# Redesigning a nanobody against a Fido domain protein

The target was a Fido domain-containing protein from Actinomycetes, and the binder was a nanobody (VHH) of 119 residues.

Target sequence: MIWTPEIIDIFRTYAAIYPEHPEVRDTGLLQSSVDRPRTTLFGTEQYPSIHDKAASILDSFCRNYSLVDGNKRCAWIAVELIYFRNLGAIWVAGDVAAYDLVIRASDSHLDVSDIAHDLRAGFSQTQS

Starting nanobody: QVQLVESGGGLVQAGGSLRLSCAASGYIYIFYAMGWYRQAPGKERELVAGILIYTDVPYYADSVKGRFTISRDNAKNTVYLQMNSLKPEDTAVYYCAAKERRRSSVDYWGQGTQVTVSS

The predicted pose of the binder on its target:
Amino acid sequence: MIWTPEIIDIFRTYAAIYPEHPEVRDTGLLQSSVDRPRTTLFGTEQYPSIHDKAASILDSFCRNYSLVDGNKRCAWIAVELIYFRNLGAIWVAGDVAAYDLVIRASDSHLDVSDIAHDLRAGFSQTQS
Amino acid sequence: QVQLVESGGGLVQAGGSLRLSCAASGYIYIFYAMGWYRQAPGKERELVAGILIYTDVPYYADSVKGRFTISRDNAKNTVYLQMNSLKPEDTAVYYCAAKERRRSSVDYWGQGTQVTVSS
């Protein structure tokens, strides 16, 4: 079973990295964003792979504006937690590529499959 | 200059336990993640276990789940690998590794410590 984060996992990580706390704008949208990777329709997972799950939560956080501030930071935290906890993988494509991907994911022209492809390309287990 | 120093390797009988330590010096509180790799003769180096430094979120390879536990002591800037129920297949050189958040690859490697598990 693929692990995905809860709100507490994301906010605990946020608090470890940043001095401020996220202010919640809409708790329903926040929970919906966190739940998206576990979505099933007629018993079928809509986001079956780790890459699809990470892409879906990134997409939802970037689009839903469930927080007053820090939506993109929480989106990226959730992605990093998914890849590390399930694969021991970390982002290796550099900060500029990560920022660019998050900005493009906020754009209405990228779908979840496009995001998943780019995430897969940028995450790796630590090299030797 | 960051240095990673492993200790705790050795020879142990199958079913036994060892605890590896990796002490980091130089840049305290700069690591994003630390972990343990191993390499047996003729095999590629593989990630065994890792830990995110800020949150203590662990990763384990399937071959060691339930037997190995990664942990850290923030006060000592040290990461541990508790290895229980050891098997001959666990025989390898074990390397500590660390990554800074702002870098694109594993930034630091230890010298390695030999673990040998006899029948």
């Amino acid at each position: 079973m693929i692990w995905t984060p809860e709100i507490i996992d994301i906010f605990r990580t946020y608090a470890a990295i940043y001095p401020e706390h996220p202010e919640v704008r809409d708790t329903g949208l926040l929970q919906s964003s966190v739940d998206r990777p576990r979505t099933t329709l007629f018993g079928t997972e809509q986001y079956p792979s780790i890459h699809d799950k990470a892409a879906s939560i990134l997409d939802s956080f970037c689009r839903n504006y469930s927080l007053v501030d820090g939506n993109k930071r929480c989106a990226w935290i959730a992605v990093e937690l998914i890849y590390f906890r399930n694969l021991g993988a970390i982002w290796v494509a550099g900060d500029v590529a990560a920022y660019d991907l998050v900005i493009r994911a906020s754009d209405s022209h990228l779908d979840v499959s496009d995001i998943a492809h780019d995430l897969r390309a940028g995450f790796s287990q630590t090299q030797s | 200059q960051v240095q990673l120093v492993e200790s705790g390797g050795g020879l142990v009988q199958a079913g036994g336990s060892l605890r590896l330590s990796c002490a980091a010096s130089g840049y305290i509180y700069i690591f994003y993640a630390m972990g343990w790799y191993r390499q047996a003769p003729g095999k590629e180096r593989e990630l065994v276990a890792g830990i995110l430094i800020y949150t203590d979120v662990p990763y384990y390879a399937d071959s060691v789940k339930g037997r190995f536990t990664i942990s850290r002591d923030n006060a000592k800037n040290t990461v541990y690998l508790q290895m229980n129920s050891l098997k001959p297949e666990d025989t390898a050189v074990y390397y500590c590794a660390a990554k800074e958040r702002r870098r694109s690859s594993v930034d630091y490697w230890g010298q390695g410590t030999q673990v040998t598990v006899s029948s």

The site was largely helical. It took in the target's Thr13 and Ala16, a stretch from Trp76 to Leu87, the loop after that stretch, and the tail around Thr126. Numbering is sequential along each chain and follows no antibody scheme.

All structures here were modeled, and every verdict on binding is a prediction from those models, not a measurement. Each design was built on, and compared with, the best one so far, called the baseline. Substitutions always refer to the nanobody.

## 1. K99Q, S104G and V106A

All three substitutions fell in CDR3. Lys99 had packed on the target's Ile90 and Val106 on its Thr126, while Ser104 only grazed its Val92.

Predicted binding deteriorated sharply, and the starting design remained the baseline. The variant could not be placed reliably on the target. Trimming two packing side chains together may have loosened the loop's hold, but no single substitution could be blamed.

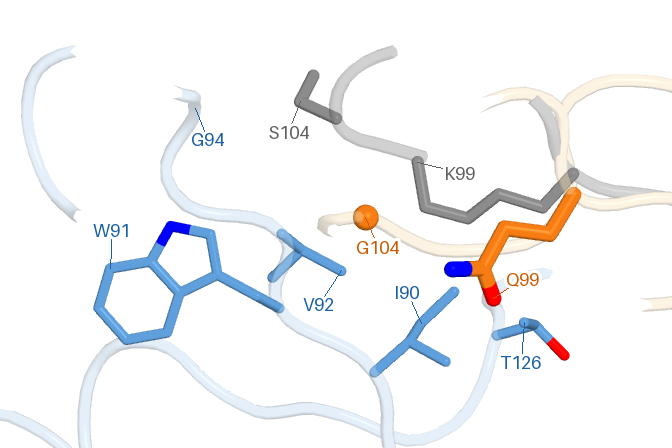
K99Q and S104G, overlaid on the earlier pose near the target's Ile90 and Val92, with old side chains gray, new ones orange and target residues blue. Throughout, dashed lines are the polar contacts of just the one model drawn; a bond that most other predictions lack is treated as absent in the text.

## 2. Y54A

Tyr54, in CDR2, had rested against the target's Ala16. This design cut it back to a methyl group.

The modeled interaction benefited, and Y54A entered the baseline. Ala54 hardly reached Ala16, so added contact could not explain the gain. Perhaps the bulky ring had kept the rest of CDR2 from settling against the helix.

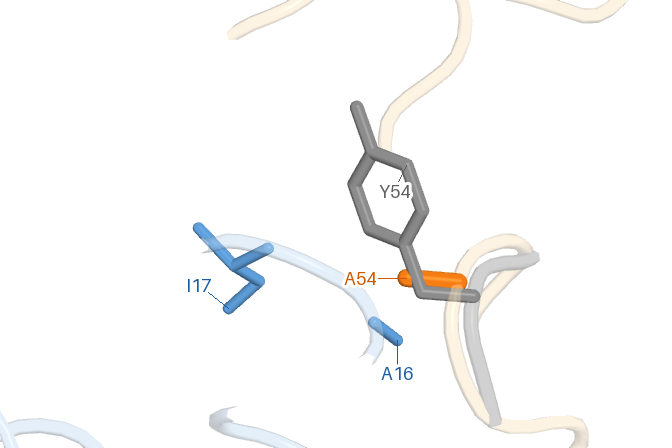
Y54A beside the target's Ala16 and Ile17.

## 3. Y32K, T55G, V57F and R102D

In CDR1, Tyr32 had hydrogen-bonded to the target's Glu80 and packed on its Ile90. In CDR2, Thr55 lay on the target's Thr13, and Val57 on its Leu81 and Arg85. Arg102, in CDR3, just brushed the target's Asp95.

The predicted result was a loss, and the set was discarded. Lys32 formed a salt bridge with Glu80 but left Ile90, and Gly55 kept only faint contact with the helix. Phe57 packed on the target's Trp3, Asp9 and Leu81, while Asp102 brought a negative charge close to Asp95. Lost packing and charge repulsion were both plausible costs.

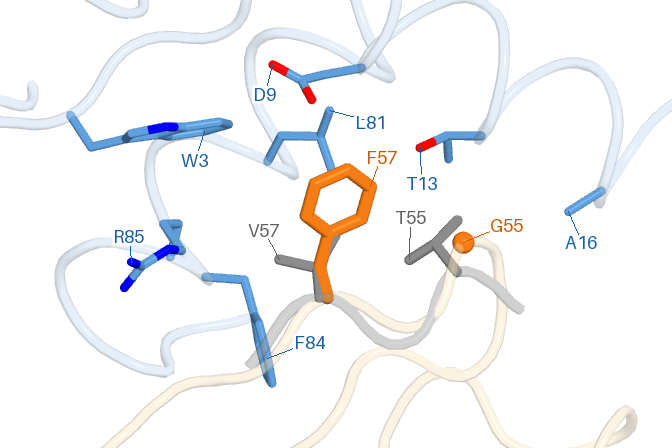
V57F and T55G among the target's Trp3, Asp9, Thr13, Leu81 and Arg85.

## 4. S104G

Ser104, in CDR3, made no lasting contact with the target in this baseline.

Modeled alone, S104G appeared to leave binding about the same, and it was not kept. Gly104 made no lasting contact either, suggesting that the serine side chain had contributed little.

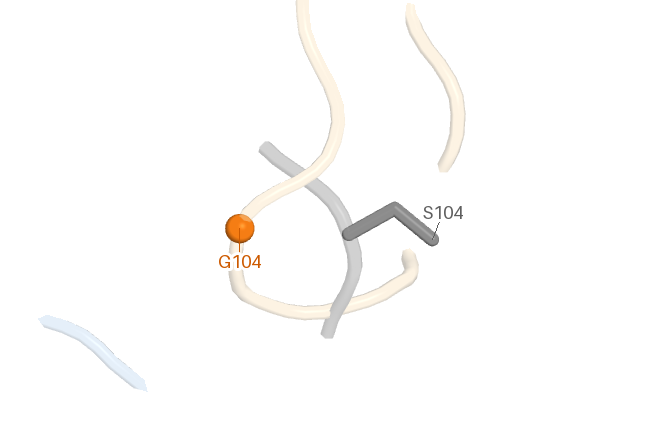
S104G, with no target residue near enough to be drawn.

## 5. T55D

Thr55, the CDR2 residue packed on the target's Thr13, became aspartate.

Predicted binding deteriorated greatly, so threonine stayed. Asp55 still packed on Thr13 and even hydrogen-bonded to it, so the contacts did not explain the loss. One possibility is that shielding a carboxylate from water cost more than the new bond repaid.

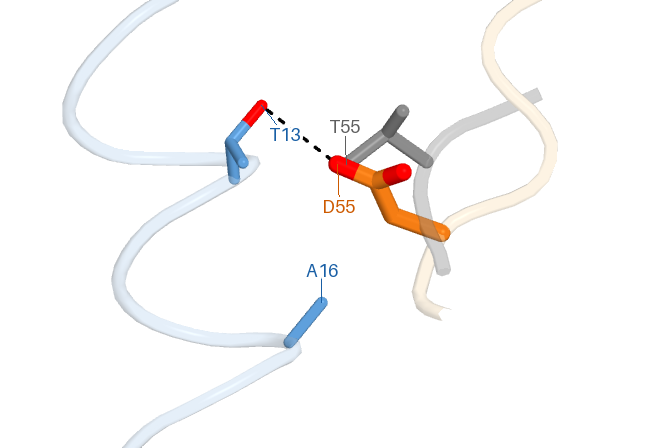
T55D next to the target's Thr13 and Ala16.

## 6. D56G, V57M and S105G

Val57 had packed on the target's Leu81 and Arg85. Neither its CDR2 neighbor Asp56 nor Ser105 in CDR3 had touched the target consistently.

The computed interaction benefited, and all three substitutions were carried forward. Met57 kept valine's partners and added the target's Trp3 and Phe84, while the glycines stayed out of contact. A long, flexible, nonpolar side chain plausibly suited this hydrophobic patch, although the glycines may also have helped by freeing their loops.

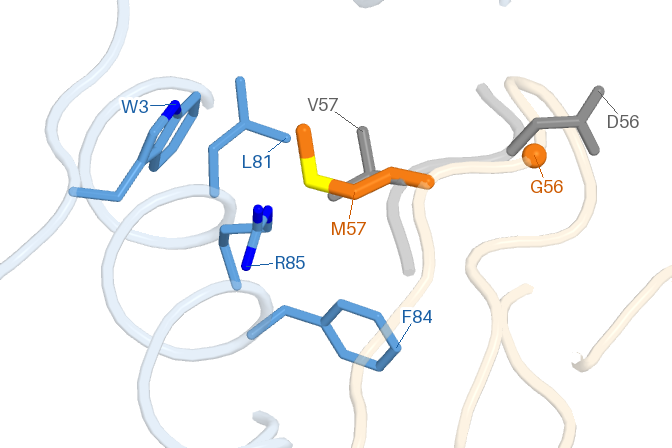
V57M and D56G near the target's Trp3, Leu81, Phe84 and Arg85.

## 7. Y32R, G50L, R102Q and S104N

In the new baseline, Arg102 packed on the target's Ile17, hydrogen-bonded to its Tyr18 and formed a salt bridge with its Glu80. Tyr32 lay on the target's Ile90. Gly50, in CDR2, and Ser104 only skimmed the target's Phe84 and Asp95, respectively.

The binding prediction was a large loss, and the baseline stood. No convincing pose emerged. Glutamine could not have kept the salt bridge, and Leu50 may have crowded Phe84, but these effects were not separated from the others.

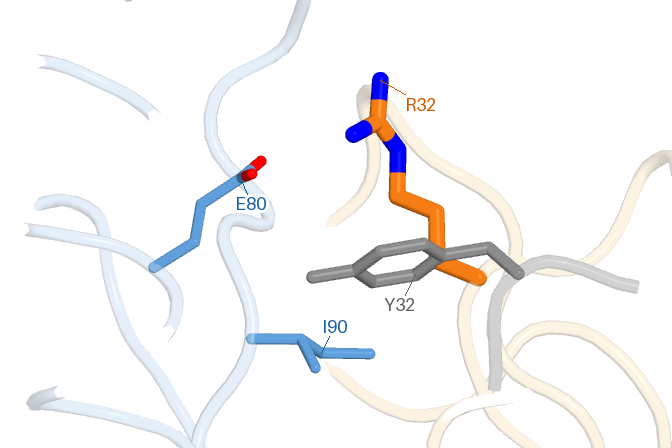
Y32R, overlaid on the earlier pose beside the target's Glu80 and Ile90.

## 8. A33V, P58T and D107N

Ala33, in CDR1, had no stable target contact, and Pro58, in CDR2, lightly touched the target's Phe84 and Arg85. Asp107, in CDR3, hydrogen-bonded to the backbone of the target's Ser128.

In the model, this combination left binding roughly unchanged, and it was not adopted. Val33 packed on the target's Phe84 and Ile90, Thr58 remained marginal, and Asn107 packed on the target's Gln127 and bonded to its backbone instead. Extra contacts evidently did not guarantee a better design.

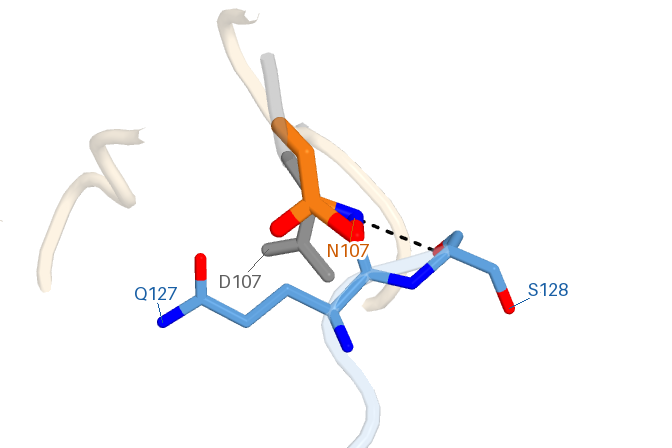
D107N beside the target's Gln127 and Ser128.

## 9. I51Y, L52K, Y59L and R102Y

Three substitutions lay in CDR2. Ile51 had grazed the target's Phe84, Leu52 had packed on it, and Tyr59 had covered the target's Phe84, Asn86, Leu87 and Gly88. The fourth removed Arg102 from the target's Ile17, Tyr18 and Glu80.

Predicted binding deteriorated severely, and nothing was kept. The model found no dependable pose. Putting a charge against Phe84, shrinking Tyr59 and removing the salt bridge could each have contributed.

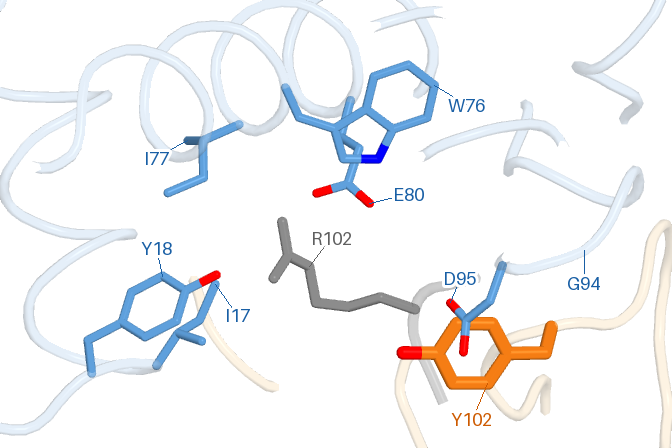
R102Y, overlaid on the earlier pose near the target's Ile17, Tyr18 and Glu80.

## 10. Y32K, M57F, R103K and S104G

Tyr32 had packed on the target's Ile90, and Met57 on its Trp3, Leu81, Phe84 and Arg85. In CDR3, Arg103 lay against the target's Trp76, Trp91 and Asp95, forming a salt bridge with the aspartate, which Ser104 barely reached.

The predicted interaction suffered, and the baseline was retained. Lys32 kept Ile90 and paired with the target's Glu80, Phe57 kept methionine's partners, and Gly104 brushed the target's Val92. The nanobody's Lys99 gained packing on Val92, and its Tyr37 a hydrogen bond to the target's Thr126 backbone.

Lys103, however, made no lasting contact. Lysine lacks arginine's flat guanidinium group, which suits tryptophan rings, so this was a plausible cause. Yet Y32K and Phe57 had also appeared together in design 3, another predicted loss.

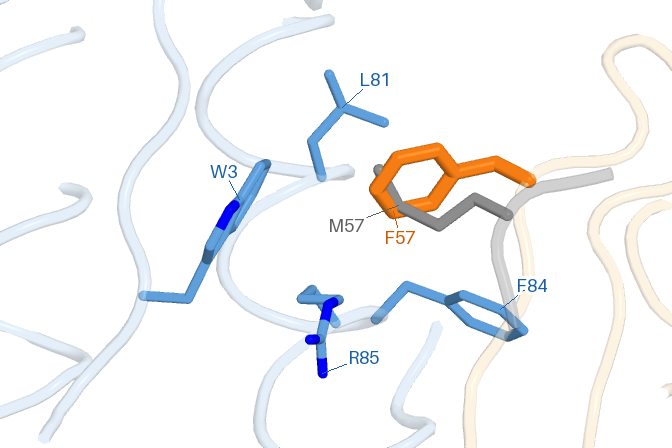
M57F against the target's Trp3, Leu81, Phe84 and Arg85.

## 11. P58T, K99A, S104G and D107N

Lys99 had packed on the target's Ile90, and Asp107 had bonded to its Ser128 backbone. Pro58 had only slight contact with the target's Phe84 and Arg85, as did Ser104 with its Asp95.

The predicted result was a gain, and all four joined the baseline. The new residues themselves touched little. Ala99 grazed Ile90, Thr58 stayed marginal, Gly104 skimmed the target's Trp91, Val92, Gly94 and tail, and Asn107 had no lasting partner.

The larger changes lay elsewhere. The nanobody's Arg101 now formed the salt bridge with the target's Glu80, its Arg102 lay against the target's Trp76, and its Tyr37 packed on the target's Thr126. Smaller side chains may have let CDR3 reseat itself. K99A was the only substitution not already seen in a neutral design, but it was never tested alone.

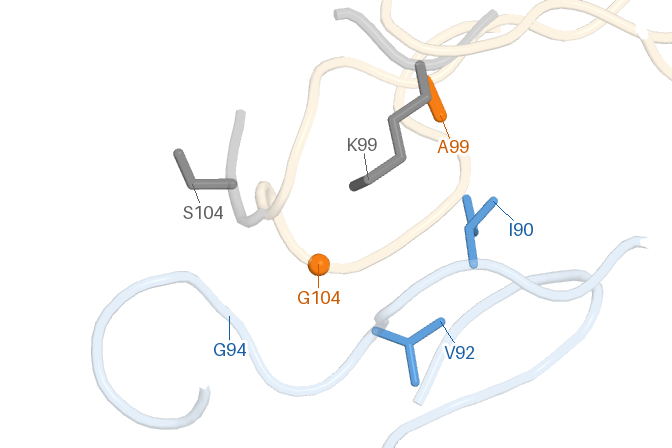
S104G and K99A near the target's Ile90, Val92 and Gly94, with the old binder overlaid on the new pose.

## 12. R102D

Arg102 now packed on the target's Trp76, Trp91 and Asp95, holding Asp95 through both a salt bridge and a backbone-to-backbone hydrogen bond. This design reversed its charge.

The modeled reversal appeared to leave binding essentially unaffected, and arginine stayed. Asp102 lost the salt bridge and Trp76 and sat near the like charge of the target's Glu80, on which the nanobody's Tyr32 no longer packed. It kept the backbone bond and the packing on Trp91 and Asp95. Those may have mattered more than charge, though the contacts did not fully explain such tolerance.

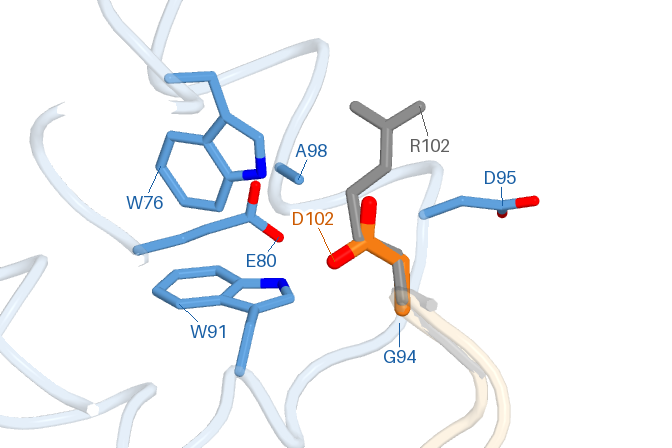
R102D among the target's Trp76, Glu80, Trp91 and Asp95.

## 13. L52E, Y59S and V106T

Leu52 had packed on the target's Phe84, and Tyr59 across its Phe84, Asn86, Leu87 and Gly88. Val106 lay on the target's Thr126, with a hydrogen bond joining their backbones.

Predicted binding deteriorated drastically, and the set was dropped. No trustworthy pose was obtained. Each substitution made a packing residue more polar, and the two in CDR2 probably removed much of the nonpolar cover over Phe84.

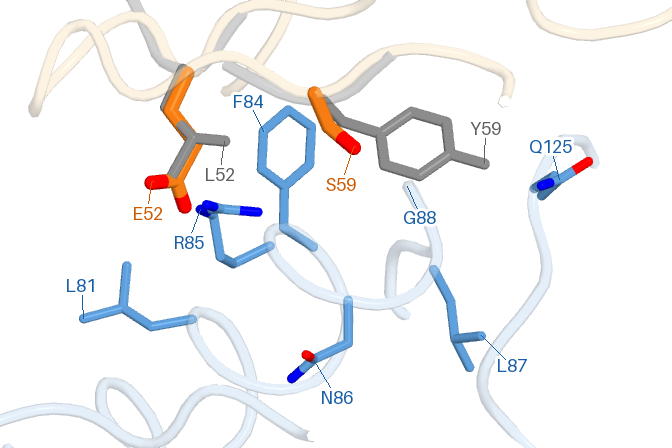
Y59S and L52E, overlaid on the earlier pose near the target's Phe84, Asn86, Leu87 and Gly88.

## 14. Y59Q

Here Tyr59 alone was replaced, removing the ring that spanned the target's Phe84, Asn86, Leu87 and Gly88.

The computed interaction suffered heavily, so tyrosine was retained. Gln59 packed on Phe84, Gly88 and the target's Arg85, but lost Asn86 and Leu87. The nanobody's Thr58 gained a backbone hydrogen bond to Arg85, while its Arg102 lost packing on the target's Trp91.

This design isolated the importance of Tyr59. A broad, rigid ring probably covered the end of the helix in a way that glutamine could not, nor the leucine and serine tried earlier.

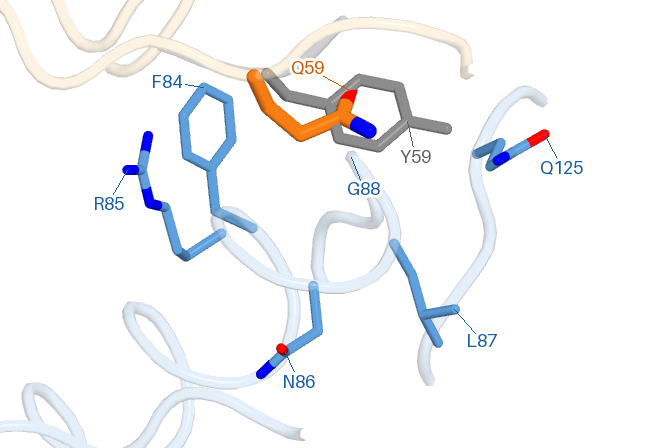
Y59Q against the target's Phe84, Arg85, Asn86, Leu87 and Gly88.

## 15. L52F, Y59M, R101Y and G104D

Leu52 and Tyr59 had shared the target's Phe84, with Tyr59 extending to its Gly88. Arg101 packed on the target's Ile17, hydrogen-bonded to its Tyr18 and paired with its Glu80. Gly104 lightly touched the target's Trp91, Val92, Gly94 and tail.

The prediction was a large loss, leaving the baseline in place. The variant had no reliable pose. Losing the Tyr59 ring may have been enough, although the missing salt bridge and an aspartate in glycine's close quarters could have added to it.

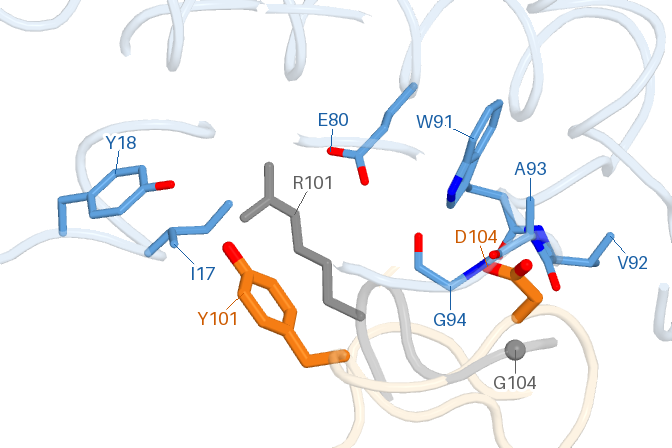
R101Y and G104D, overlaid on the earlier pose near the target's Ile17, Tyr18, Glu80 and Val92.

## 16. A54G

Ala54, which had only glancing contact with the target's Ala16, lost its methyl group.

Modeled binding appeared about the same, and alanine was kept. Gly54 also barely met Ala16. This fitted the idea that Y54A had helped by removing bulk, with the methyl itself adding little.

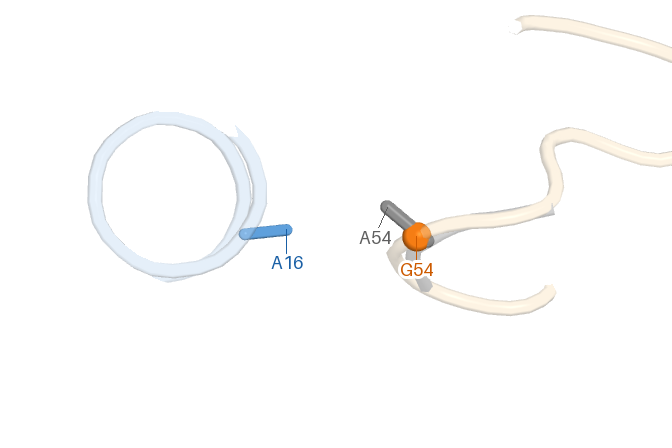
A54G beside the target's Ala16.

## What this target wants from a binder

The best nanobody was design 11, predicted to bind far better than the start, with a confidently modeled interface. It carried Y54A, D56G, V57M, P58T, K99A, S104G, S105G and D107N.

Final nanobody: QVQLVESGGGLVQAGGSLRLSCAASGYIYIFYAMGWYRQAPGKERELVAGILIATGMTYYADSVKGRFTISRDNAKNTVYLQMNSLKPEDTAVYYCAAAERRRGGVNYWGQGTQVTVSS

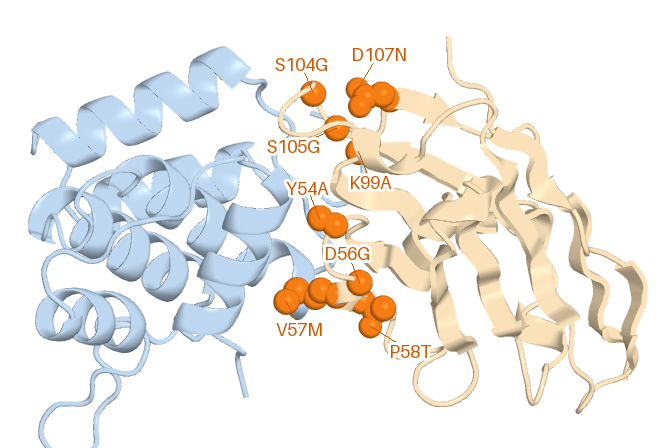
The final complex, with the target pale blue, the nanobody pale orange and side chains that differ from the start as orange spheres.

The predictions favored nonpolar cover around the target's Phe84, supplied by the nanobody's Leu52, Met57 and Tyr59. Tyr59 had the firmest support, since every design replacing it fared far worse, including a single substitution. Leu52 and Met57 were never tested in isolation. Along the target's Thr13–Ala16 helix, the predictions favored threonine at binder position 55 and a small residue at 54.

In CDR3, they favored an arginine reaching the target's Glu80, Tyr18 and Ile17, finally Arg101. Designs that removed the arginine in this role fared far worse, though always with other substitutions. Arg102 lay by the target's Trp76, Trp91 and Asp95, but its charge appeared dispensable. Small residues at binder positions 99, 104 and 105 accompanied the predicted gains. The nanobody's Tyr32 packed on the target's Glu80 and Ile90, while its Val106 and framework residues Tyr37 and Leu47 held the target's tail.

The predictions argued against losing the ring at binder position 59, placing aspartate at 55 or keeping tyrosine at 54. Less certainly, they disfavored charged residues at 32 and 52, and changing several well-packed positions at once.